The target was Protein ApaG from Asticcacaulis, with the sequence: MPYQHTSHGITVSVEVDYVPQEESGHDDRYLWAYHITLINGSDEVVQLKTRHWDIMDGLGRVQVVEGPGVVGEVPILRPGQAYTYSSGCPLPTPSGSMGGYYMFERDDGVALRVKIPDFSLDLPDIRRVLN

The starting nanobody, numbered sequentially along its chain, was: QVQLVESGGGLVQPRGSLRLSCAASGFTFSIFAMSWYRQAPGKEREMVSTIQSGDGSTNYSDSVKGRFTISRDNAKNTVYLHMNSLKPEDTAVYYCNAEDPLGSPWGQGTQVTVSS

Nothing reported here was measured; structures and outcomes alike are computed predictions.

The first design changed isoleucine 31 to valine in the binder's CDR1, and predicted binding was stronger. Ile31 had rested against target Leu31 and Ala33, whereas valine, one carbon shorter, kept only the Ala33 contact. The smaller branched side chain may have fitted this strand surface more easily, although the contacts alone did not explain the gain. This design became the current lead.

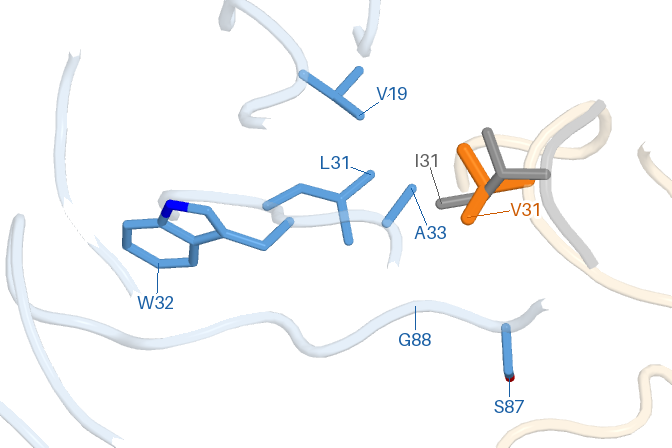
Isoleucine 31 to valine near target Val19, Leu31 and Ala33, with the old side chain gray, the new one orange and target residues blue. Each close-up shows one of several predicted models, with close polar atoms joined by dashes; the text counts only contacts that most of the models share.

Mutating phenylalanine 27 to glycine in CDR1 and threonine 50 to serine in CDR2 was computed to be unfavorable. Thr50 had hydrogen-bonded to the backbone of target Val71 and leaned on Glu73; serine merely grazed Glu73. Position 27 stayed peripheral, while binder Thr28 exchanged its contact with target Leu31 for a backbone hydrogen bond to Ser24. Either mutation could have been responsible, and neither was kept.

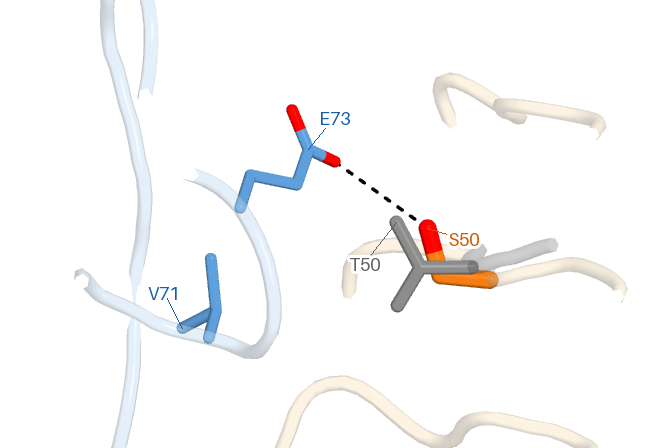
Threonine 50 to serine beside target Val71 and Glu73.

With proline 101 to alanine in CDR3, computed binding went down. Proline had only brushed the target, whereas alanine met target Tyr34 and Cys89 and formed a main-chain hydrogen bond with Gly88. Binder Glu99, however, lost contact with target Gly72. That loss, or greater loop flexibility without the proline ring, may have outweighed the new contacts. Proline was retained.

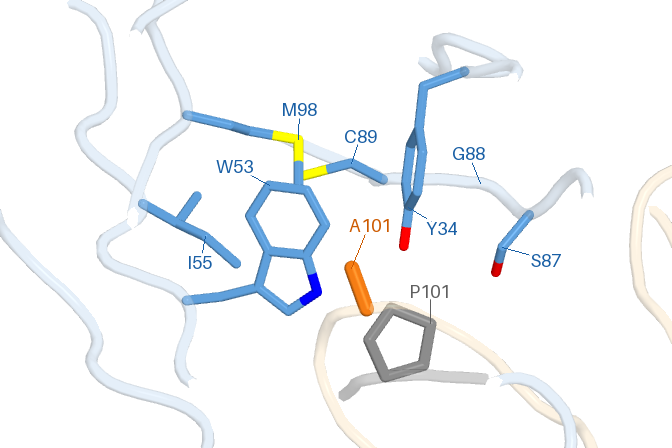
Proline 101 to alanine among target Tyr34, Gly88 and Cys89.

Leucine 102 to phenylalanine, also in CDR3, was predicted to be beneficial. In the current lead, leucine had engaged only target Pro90. The aromatic ring kept that contact and also reached Ile55, Gln63, Val65 and Cys89, probably covering more of this largely nonpolar patch. The mutation was carried forward.

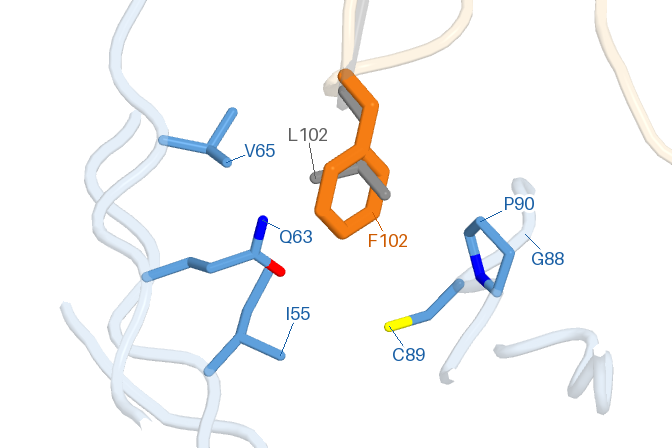
Leucine 102 to phenylalanine with target Ile55, Gln63, Val65, Cys89 and Pro90.

The next design combined valine 31 to isoleucine with serine 53 to threonine, and predicted affinity was much lower. Val31, which lay against target Val19 in the current lead, gave way to an isoleucine touching target Leu31 and Ala33. In CDR2, serine and threonine both skimmed target Ser86. Reversing the earlier gain at position 31 plausibly contributed, but the contacts did not account for so large a drop. Both mutations were discarded.

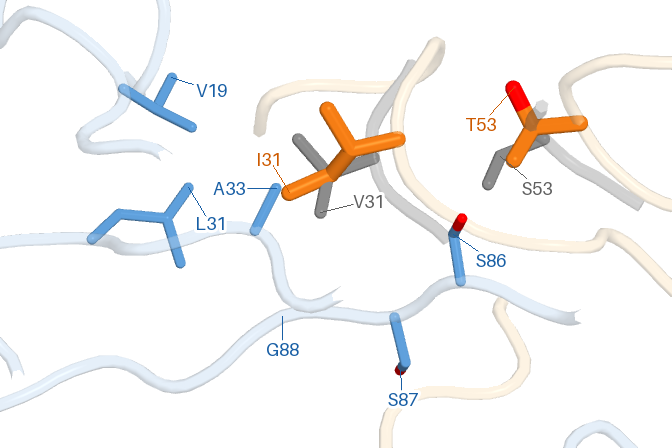
Valine 31 to isoleucine and serine 53 to threonine near target Val19, Leu31, Ala33 and Ser86.

When phenylalanine 32 to tyrosine was paired with glutamine 52 to histidine, computed binding went up. In CDR1, either ring lay against target Gly88. In CDR2, Gln52 had hydrogen-bonded to target Tyr83 and touched Tyr85; histidine instead nestled against Val71, Glu73 and Tyr83, with hydrogen bonds to Glu73 and the Thr84 backbone. Its compact polar ring seemed suited to this acidic and aromatic site, although its effect was not isolated. Both mutations entered the current lead.

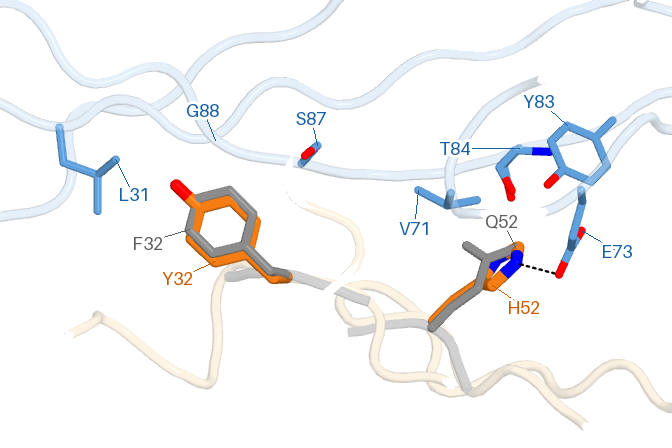
Glutamine 52 to histidine and phenylalanine 32 to tyrosine with target Val71, Glu73, Tyr83, Thr84 and Gly88.

Glycine 26 to leucine, phenylalanine 27 to valine and serine 53 to threonine were together predicted to be strongly deleterious. Neither CDR1 residue had made a persistent target contact, and Ser53 had only grazed target Ser86. The variant could not be placed reliably on the target, so its contacts offered no explanation, though altered loop shape was a possibility. The current lead was unchanged.

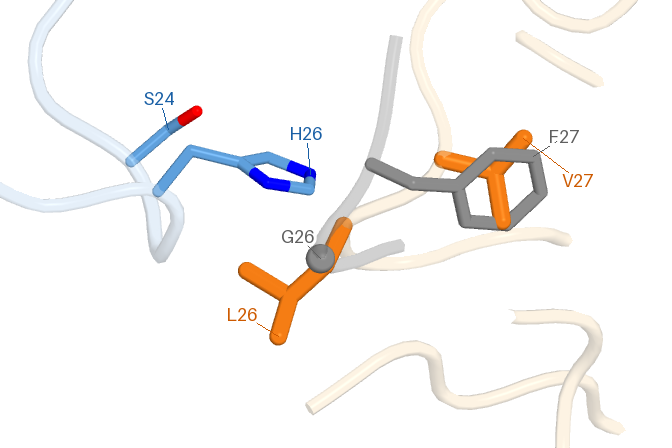
Glycine 26 to leucine and phenylalanine 27 to valine, laid onto the earlier design's pose near target Ser24 and His26.

For serine 35 to isoleucine, aspartate 100 to leucine and proline 101 to isoleucine, made together, predicted affinity was higher. In CDR1, Ile35 settled against target Val71, which serine had hardly reached. In CDR3, Ile101 replaced proline's glancing contacts with packing against target Trp53, Ile55, Val65 and Cys89, while position 100 had no stable partner before or after. Binder Thr50 regained its hydrogen bond to the target backbone, and His52 and Glu99 each lost one. Better nonpolar coverage may have helped, but no single mutation could be credited. All three were kept.

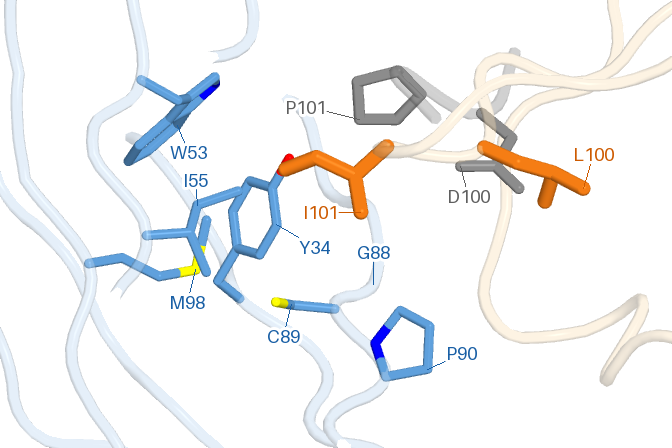
Proline 101 to isoleucine and aspartate 100 to leucine near target Trp53, Ile55 and Cys89.

Predicted binding was much weaker after phenylalanine 27 to serine and glutamate 99 to alanine. Position 27 still lacked a steady target contact. Glu99 in CDR3 had formed a salt bridge with target Arg51 and a hydrogen bond to the Val71 backbone. Alanine could supply neither, although it still touched Val71 and bonded through its main chain to Ser87 and, newly, Gly88. Loss of the carboxylate was the likeliest cause, and the design was set aside.

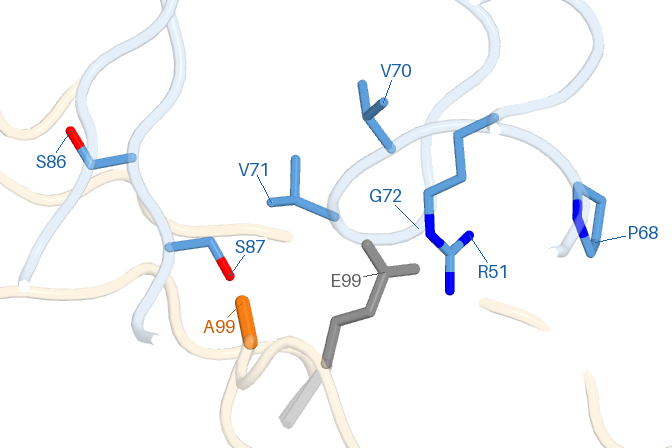
Glutamate 99 to alanine with target Arg51, Val70, Val71 and Ser87.

A design carrying tyrosine 32 to methionine and asparagine 59 to leucine was computed to be highly unfavorable. Tyr32 had lain over target Ser87 and Gly88, and Asn59 in CDR2 against target Glu73. No dependable bound arrangement emerged for the variant. Removing a flat ring from the strand or placing a nonpolar group beside an acid could each have been costly. Neither mutation was adopted.

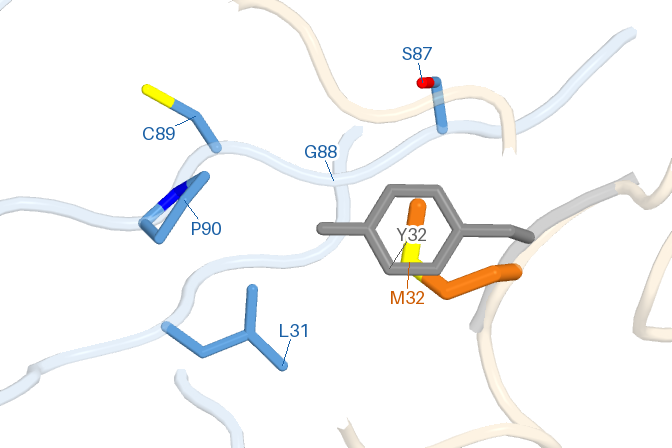
Tyrosine 32 to methionine near target Ser87 and Gly88.

Threonine 28 to asparagine in CDR1 was predicted to be neutral. Both side chains contacted target Leu31, suggesting that either small polar residue could serve here. The current lead kept threonine.

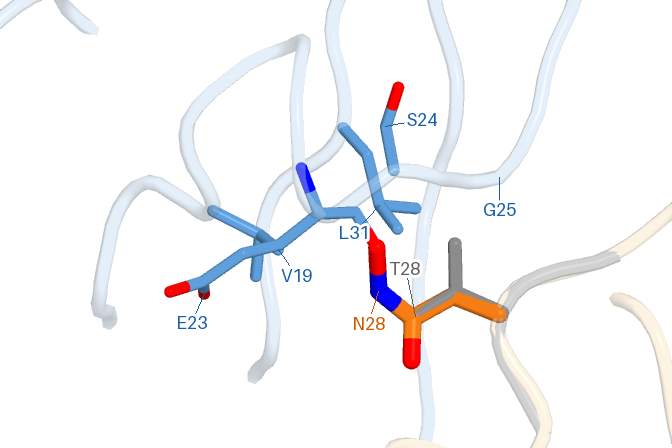
Threonine 28 to asparagine near target Val19, Ser24 and Leu31.

With glycine 26 to threonine and alanine 33 to serine, both in CDR1, computed binding went down sharply. Position 26 lost its faint contact with target Asp27, and Ser33 only brushed target Val71, against which alanine had fitted closely. The nanobody shifted, and its Thr28, Val31 and Tyr32 lost contacts with target Leu31, Ala33 and Gly88, respectively. A hydroxyl beside nonpolar Val71, or the loss of glycine's backbone freedom, may have displaced the loop. The pair was dropped.

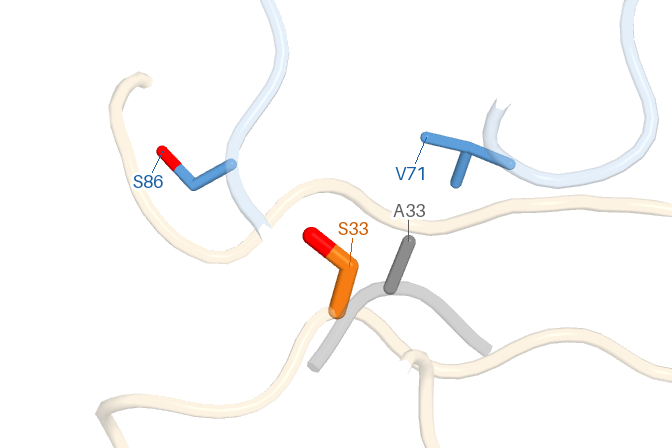
Alanine 33 to serine beside target Val71 and Ser86.

Combining asparagine 59 to arginine, isoleucine 101 to phenylalanine and phenylalanine 102 to leucine gave far lower predicted affinity. Arg59 touched target Glu73 as asparagine had, without forming a salt bridge. Phe101 kept isoleucine's partners and added target Tyr34 and Met98, but Leu102 lost Ile55 and Val65 and scarcely reached Gln63 and Pro90. This agreed with the earlier preference for phenylalanine at 102, although the other mutations may have contributed. None was retained.

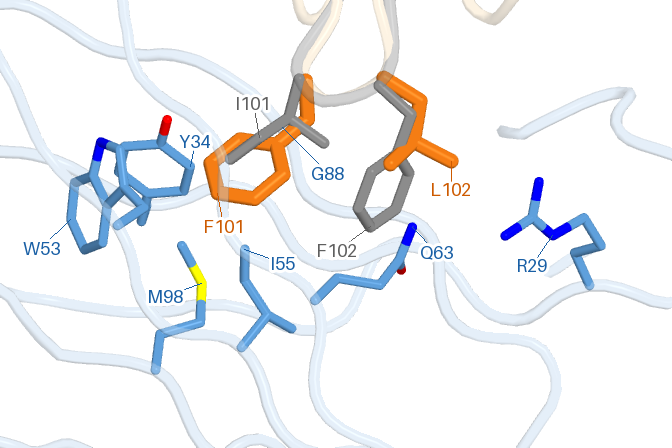
Isoleucine 101 to phenylalanine and phenylalanine 102 to leucine among target Tyr34, Trp53, Ile55, Gln63 and Met98.

Tyrosine 32 to valine, glutamate 99 to aspartate and isoleucine 101 to alanine were jointly predicted to be severely deleterious. Val32 lost the ring's contacts with target Ser87 and Gly88. Asp99 kept the charge and hydrogen-bonded to target Ser87, but was apparently too short to bond with Arg51 or the Val71 backbone. Ala101 gained a main-chain bond to target Gly88 while giving up Trp53, Ile55 and Val65. These effects could not be separated, and the current lead stood.

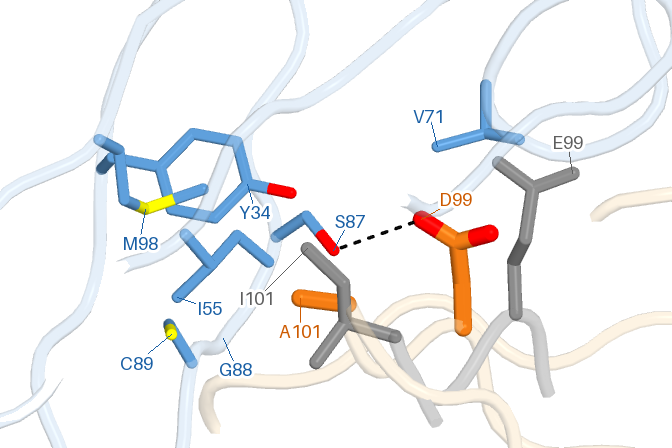
Isoleucine 101 to alanine and glutamate 99 to aspartate with target Ile55, Val71, Ser87, Gly88 and Cys89.

Isoleucine 101 to threonine left predicted binding about the same. Threonine kept contact with target Cys89 and lost Trp53, Ile55 and Val65, but hydrogen-bonded to the Gly88 backbone. That bond may have offset the lost packing, so nonpolar bulk did not appear essential here. Isoleucine stayed.

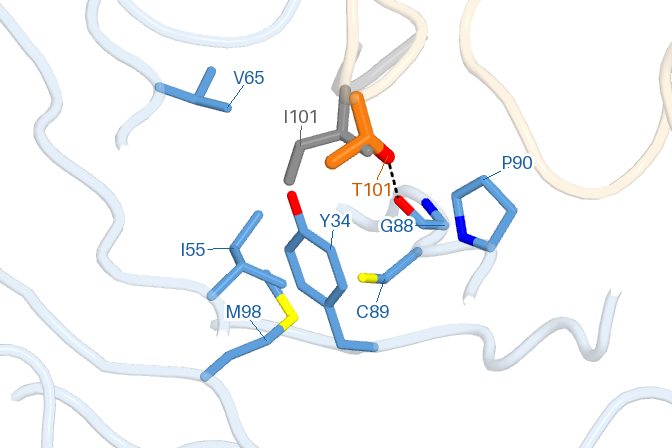
Isoleucine 101 to threonine near target Ile55, Val65, Gly88 and Cys89.

After isoleucine 101 to leucine, predicted affinity was essentially unchanged. Leucine preserved the contacts with target Trp53, Ile55, Val65 and Cys89 and added Pro90 and Met98. Touching more of the target thus brought no evident advantage, and the mutation was not carried forward.

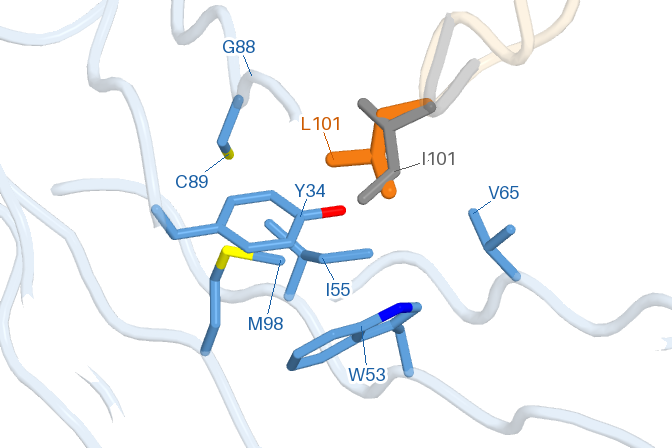
Isoleucine 101 to leucine among target Trp53, Ile55, Val65, Cys89 and Met98.

The best design overall was the eighth, which differed from the start by Val31, Tyr32, Ile35, His52, Leu100, Ile101 and Phe102. Its predicted binding was far stronger than that of the starting nanobody, and its interface was modelled with confidence. Its sequence was: QVQLVESGGGLVQPRGSLRLSCAASGFTFSVYAMIWYRQAPGKEREMVSTIHSGDGSTNYSDSVKGRFTISRDNAKNTVYLHMNSLKPEDTAVYYCNAELIFGSPWGQGTQVTVSS

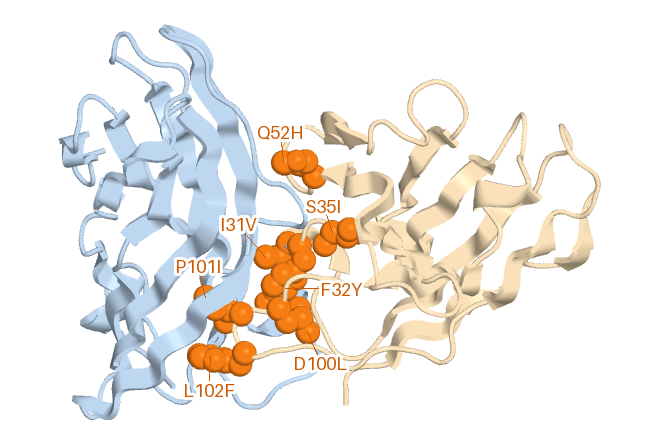
The final complex, with the target pale blue, the binder pale orange and side chains that differ from the start as orange spheres.

Taken together, the predictions favored a binder that covered the target's nonpolar strand surface while making specific polar contacts nearby. In CDR3, they favored phenylalanine over leucine at 102, against target Ile55, Val65 and Pro90, and a glutamate at 99 long enough to reach target Arg51 and the Val71 backbone. Position 101 accepted isoleucine, leucine or a hydrogen-bonding threonine. Around the target's Val71 to Glu73 loop, the preferred design placed nonpolar Ala33 and Ile35 alongside polar Thr50, His52 and Asn59. In CDR1, valine was favored over isoleucine at 31, with an aromatic ring at 32 lying over target Gly88.

The predictions argued against alanine at 101, shortening Glu99 and removing the ring at 32. Designs that altered binder Gly26, Phe27, Ala33, Thr50, Ser53 or Asn59 also fared worse, even though positions 26, 27 and 53 had little contact with the target. Apart from alanine at 101, these warnings came only from combined mutations, so they apply less certainly to any one residue.